Designing a minibinder for a DUF2783 domain-containing protein

How can a binder cover exposed aliphatic and aromatic side chains while satisfying the polar groups among them? That is the problem posed by this largely helical site on a DUF2783 domain-containing protein from Pseudomonadota. All structures and binding outcomes here are computed, not measured.

Target sequence: MTKKLHLTTNLTDCDDVYQMLIDMHFELTSEESQTANAKLILALANHIGDSALIQQAINIVRANTINWRSEMQSSE

Starting 79-residue minibinder: MRKEFEKLLKELSEKHGLSEEQKRRIEGYYSLAEELAKESGDDSSISFFLRGMKRVKGESATIVLAVLAAIAAILVLAN

Co-folded model of the target and the binder:
């Protein structure tokens, strides 16, 4: 059909991926988990190895985050 | 799929006692998955995120938030 996300499609049974992420965060504090996620992002970005793709990803995430921040302000 | 997200978020919130800020973070991650689905023309990003929500229901609130954040990041890098 349309293209599917490589990671999600190739991992049709994604239970291993979810469990590996769960294990990575086991017994971490919130701050440690944020750092671990940042390190994971860098490792994955290094595997991709294409700064143009990384920039596109950054732009999408930043725009979405800023828009969602506006939504937080409206939730009284 | 939005209705399924809201049901799962409610279940997670009730089970783990999520604060309003924590719920908003999860909603933000879901919003990103929606944006990716819209741009790709299919809902696989949303489906992957929702499956993650189902998988983490038995975990602590810290793990739920951290894993859902990681899933959102993986979706961005995979698209």
């Amino acid at each position: 059909m349309t293209k599917k996300l490589h990671l999600t499609t190739n991992l049709t049974d994604c239970d291993d991926v979810y469990q590996m992420l769960i294990d990575m965060h086991f017994e971490l504090t919130s701050e440690e988990s944020q750092t671990a996620n940042a390190k994971l992002i860098l490792a994955l970005a290094n595997h991709i190895g294409d700064s143009a793709l990384i920039q596109q990803a950054i732009n999408i995430v930043r725009a979405n985050t800023i828009n969602w921040r506006s939504e937080m302000q409206s939730s009284e | 799929m939005r209705k399924e997200f809201e049901k799962l978020l409610k279940e997670l919130s009730e089970k783990h006692g999520l604060s309003e800020e924590q719920k908003r973070r999860i909603e933000g991650y879901y919003s990103l998955a929606e944006e990716l689905a819209k741009e790709s023309g299919d809902d696989s990003s949303i489906s992957f995120f929702l499956r993650g929500m189902k998988r983490v229901k038995g975990e602590s609130a810290t793990i739920v938030l951290a894993v859902l954040a990681a899933i959102a990041a993986i979706l961005v890098l995979a698209n």

Each design makes replacements in the parent sequence, the best binder so far, and is compared with it. Residues belong to the binder unless marked as the target's.

1. What does L36Q/I71M do? Prediction: The pair is tolerated without improvement, so the parent sequence stays. Glutamine loosens position 36's contact with target I60, methionine keeps position 71 against target Y18, and S44 gains contact with target T8. Losses and gains may cancel.

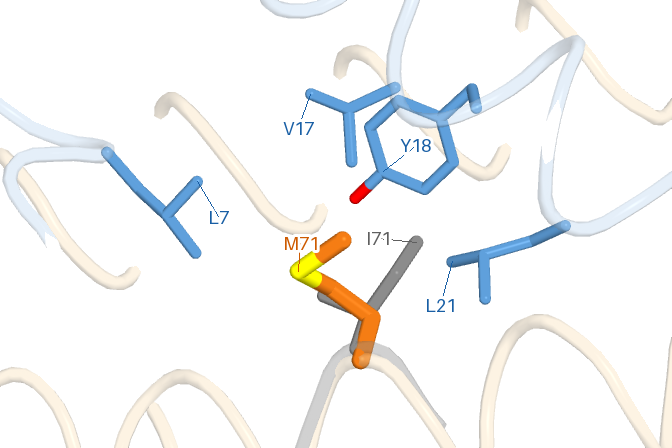
I71M, with the old side chain gray, the new one orange, and target L7, V17, Y18 and L21 blue. The close-ups each come from a single predicted structure, whose polar contacts are dashed; the text counts only contacts that most of the models share.

2. How does S45K/E59Q/I71T fare? Prediction: It outperforms in silico and becomes the parent sequence. K45 grazes target T8, while Q59 and T71 preserve contacts with target I22 and Y18, respectively. V67 now reaches that tyrosine too, perhaps because the smaller threonine leaves room, though no replacement is tested alone.

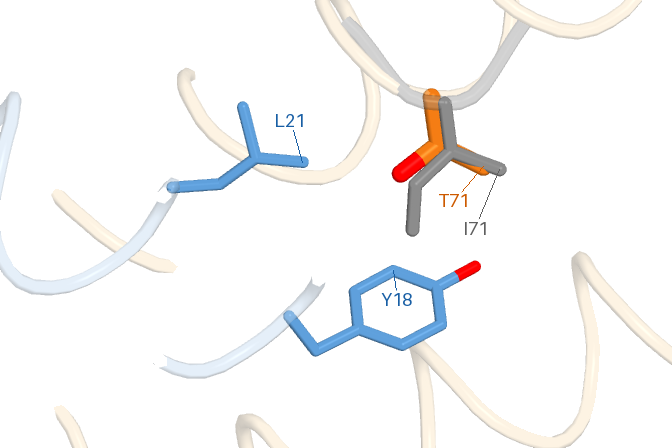
I71T beside target Y18 and L21.

3. What follows from E35T/A66G? Prediction: This is a better predicted binder, and both replacements are kept. Threonine retains glutamate's hydrogen bond to target N64. In helix 4, glycine trades alanine's packing against target H25 for a backbone hydrogen bond and keeps the one to target N37. I63 also reaches target F26, suggesting a closer approach.

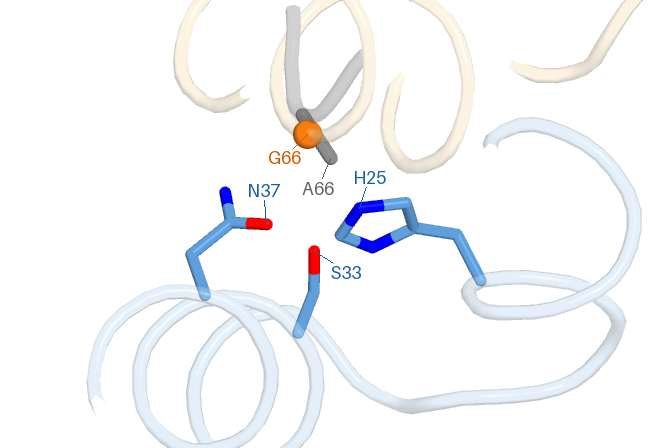
A66G beside target H25, S33 and N37.

4. How does L32R/A70V compare? Prediction: It underperforms severely in silico and is dropped. In the parent sequence, L32 rests against target V61 and N64, and A70 against target L21. The design cannot be placed reliably, so a buried charge or crowding by valine is only a possible cause.

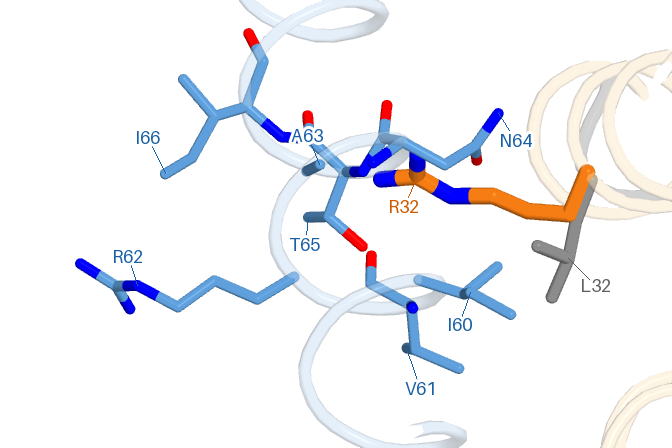
L32R, overlaid on the parent sequence's pose, near target I60, V61 and N64.

5. What about L32A/I63F/L75I? Prediction: This much poorer predicted binder is discarded. Its binding geometry is uncertain. Alanine may leave a gap at target V61, and phenylalanine may not fit where I63 meets target I22, H25 and F26. The original L75 only brushes target L7.

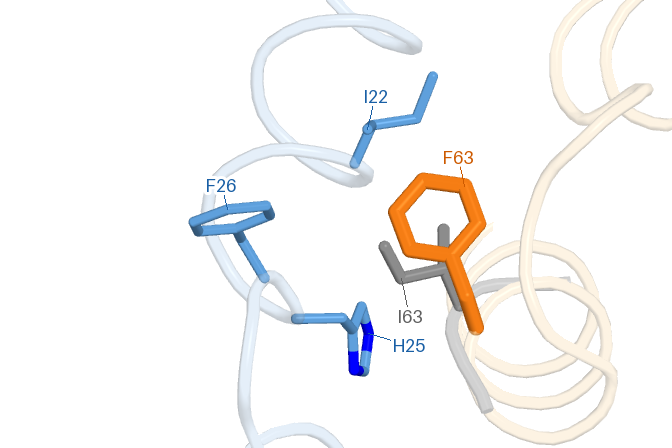
I63F, overlaid on the parent sequence's pose, near target I22, H25 and F26.

6. What is the effect of F49A/A78V? Prediction: The pair is highly damaging in the model and is not kept. Beforehand, F49 skims target Y18 and loop residue A78 contacts target L5 and L7; afterwards, no dependable complex emerges. Losing the ring might destabilize the binder, or valine might crowd the target.

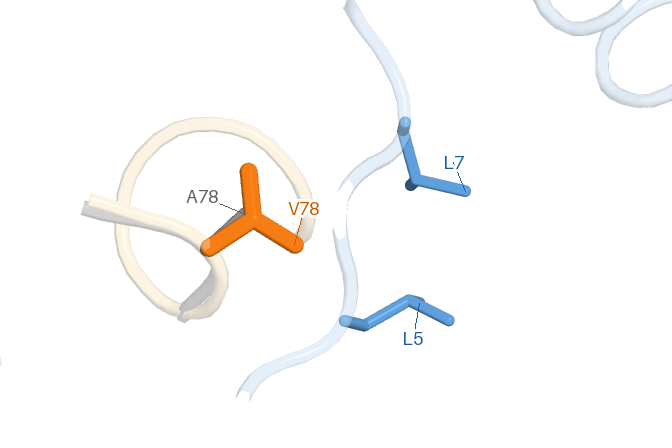
A78V beside target L5 and L7.

7. How does R24I/E39Q/A73L perform? Prediction: It underperforms in silico, and the parent sequence stands. Position 24 still meets target M72, 39 still grazes target I60, and 73 still meets target I41. However, Q59 loses target I22 and A78 loses target L5, possibly because the bulkier leucine shifts helix 4.

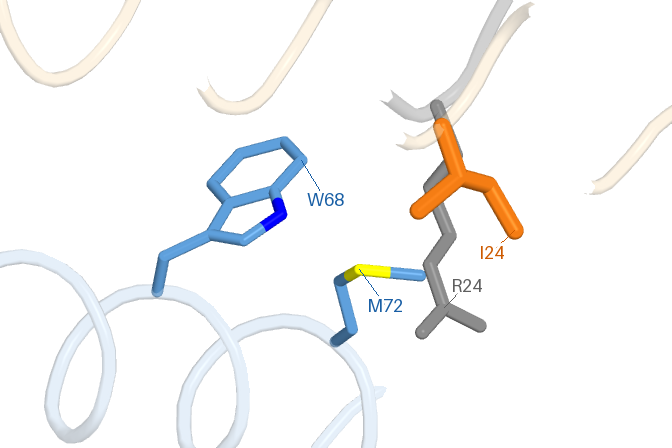
R24I beside target W68 and M72.

8. What does L8K/S47E do? Prediction: The pair is advantageous in the model and is carried forward. Neither position, in helices 1 and 3, touches the target steadily before or after, and A78 loses target L5. The contacts do not explain the gain.

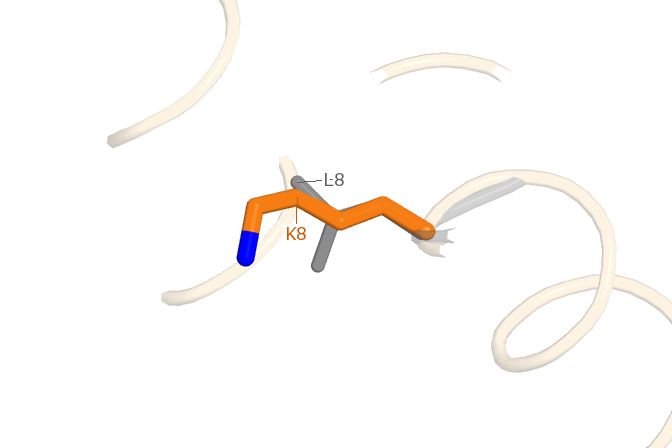
L8K, with no target residue close enough to draw.

9. What comes of R24E/Y29N? Prediction: The result is a far poorer predicted binder and is set aside. In helix 2, position 24 stays against target M72, and 29 has no steady partner either way. Glutamate may repel nearby target E76, or losing tyrosine may weaken the binder's fold.

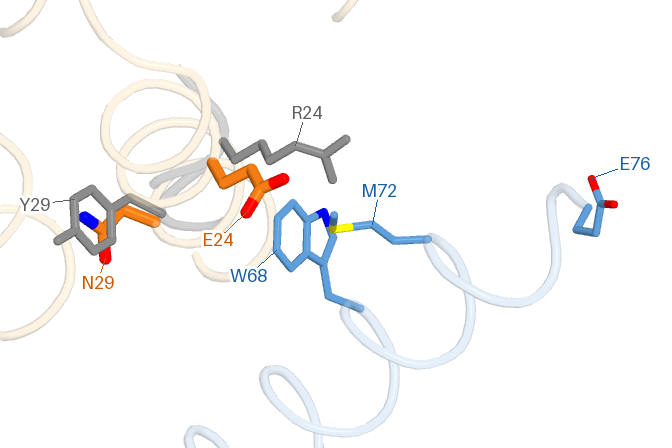
R24E/Y29N with target W68, M72 and E76.

10. How does E39K/V76A fare? Prediction: It outperforms the parent sequence in silico and takes its place. Lysine lies against target I60, which glutamate only brushed, plausibly using its longer hydrocarbon stem. Alanine largely gives up valine's contacts with target A57 and V61. Either replacement could account for the gain.

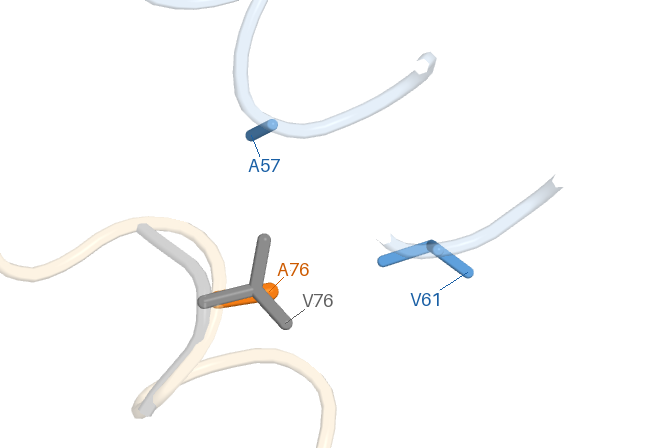
V76A beside target A57 and V61.

11. What about E27D/E47V? Prediction: The pair is tolerated, with about the same predicted binding, and is not adopted. Aspartate hydrogen-bonds to target W68 in place of glutamate's packing, and R24 gains contact with that ring, apparently an even trade. Position 47 still lacks a steady target partner.

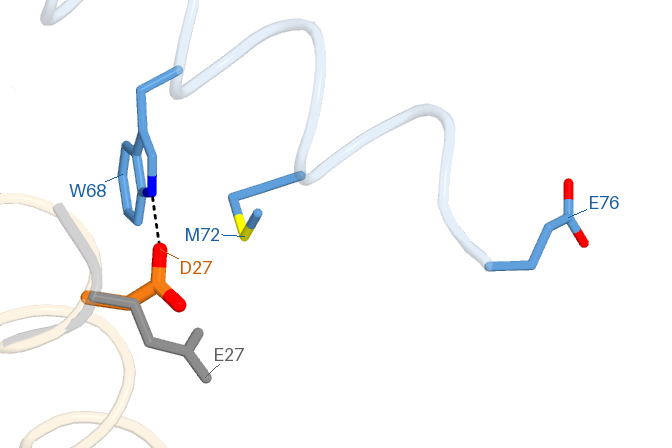
E27D near target W68, M72 and E76.

12. How does G28M/I63K compare? Prediction: It underperforms by a wide margin in silico and is dropped. Methionine makes fuller contact with target W68 than glycine, but S31 loses its backbone hydrogen bond to target N64. K63 keeps target H25 and F26 but loses target I22. Crowding at 28 or charge on a nonpolar patch could be responsible.

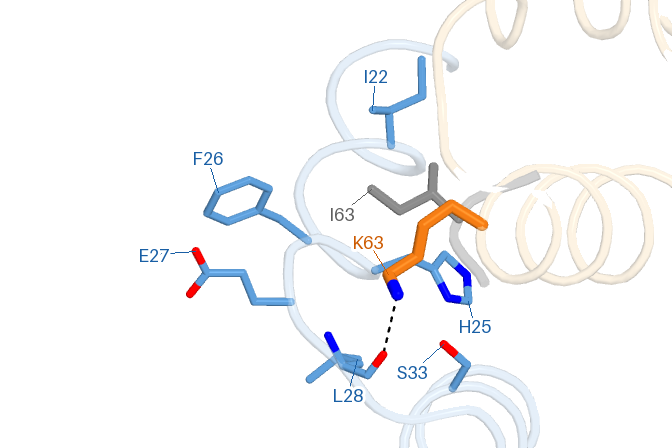
I63K near target I22, H25 and F26.

13. What follows from K45S/T71I? Prediction: Restoring these starting residues is predicted to be very damaging, so K45 and T71 stay. Neither lysine nor serine at 45 has a steady target contact here. Position 71 still meets target Y18, but V67 loses that ring while gaining target H25, and R51 loses target C14. Echoing design 2, this suggests threonine helps its neighbors settle, though lysine may also contribute.

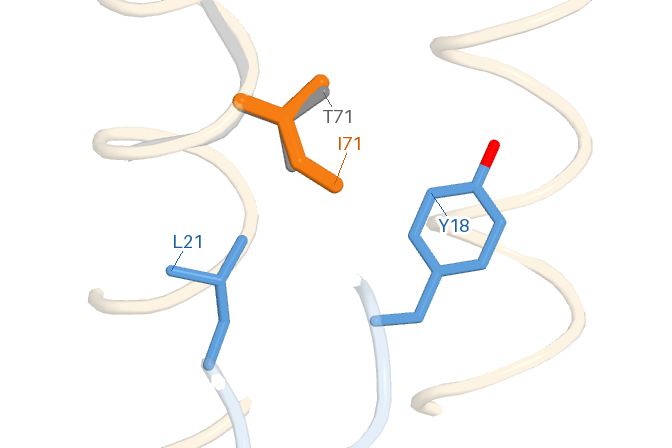
T71I beside target Y18 and L21.

14. What is the effect of K45Y/R55V? Prediction: It gives a poorer predicted binder and is not retained. Tyrosine only skims target L7. Valine keeps arginine's contact with target Y18 but cannot supply its hydrogen bond to target Q19, a plausible cost. R24 also loses target M72.

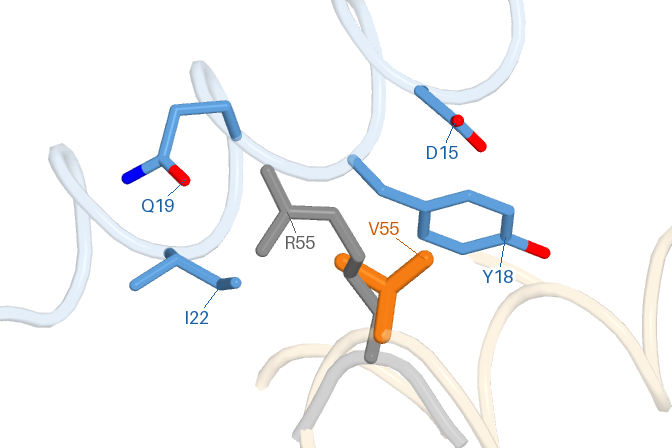
R55V near target D15, Y18, Q19 and I22.

15. How does E27I/L75M perform? Prediction: The pair is damaging in the model, leaving the parent sequence unchanged. Position 27 switches from target W68 to target M72, and 75 loses its faint contact with target L7. Leaving the tryptophan less covered may contribute.

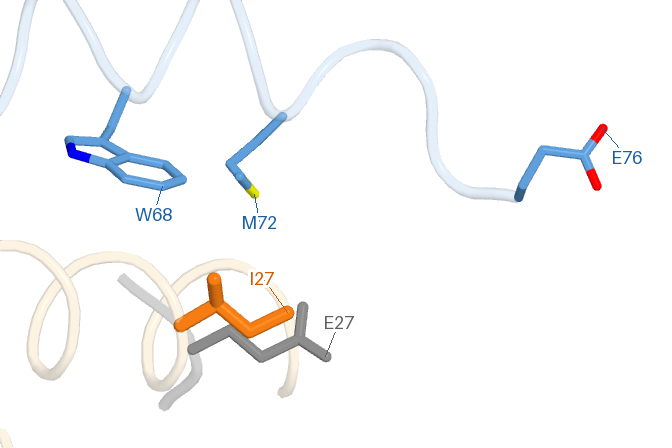
E27I near target W68, M72 and E76.

16. What does L32P/V67L do? Prediction: It underperforms heavily in silico and is discarded. No trustworthy arrangement is found. Proline probably disrupts helix 2 where L32 meets target V61 and N64, and leucine may overfill V67's place among target Y18, L21 and I22.

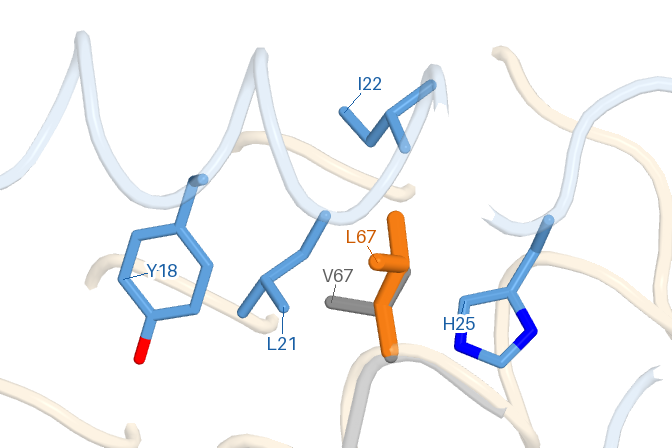
V67L, overlaid on the parent sequence's pose, near target Y18, L21, I22 and H25.

The best overall is design 10, a far better predicted binder than the start, with a confidently modelled interface. It carries L8K/E35T/E39K/S45K/S47E/E59Q/A66G/I71T/V76A.

Final sequence: MRKEFEKKLKELSEKHGLSEEQKRRIEGYYSLAETLAKKSGDDSKIEFFLRGMKRVKGQSATIVLGVLAATAAILALAN

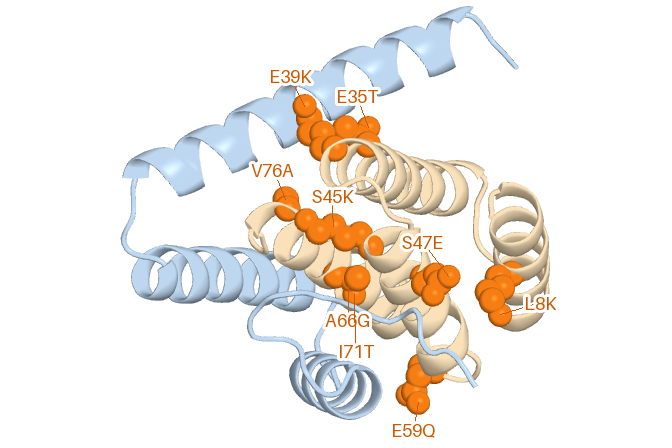
The final complex, with the target pale blue, the binder pale orange, and side chains that differ from the start as orange spheres.

What does this target want from a binder? The predictions favor an aliphatic face on helix 4: I63 and V67 around target I22, A70 and I74 against target L21, A73 against target I41, and L77 against target L44 and I48. Small residues suit the adjoining positions, with G66 hydrogen-bonding to target H25 and N37, and T71 beside target Y18.

On helix 3, they favor aromatic F48 and the long arginines R51 and R55 around target Y18, the arginines also engaging target D15 and Q19, respectively. On helix 2, they favor hydroxyls at 31 and 35 for target N64, hydrocarbon from L32, L36 and K39 over target I60 and V61, an acidic residue at 27 beside target W68, and R24 forming a salt bridge with target E76.

The predictions disfavor designs that replace L32, enlarge 67, 70 or 73, put a ring or charge at 63, remove R24 or R55, or restore S45 and I71 together. Because every design combines replacements, each single-position preference remains an inference.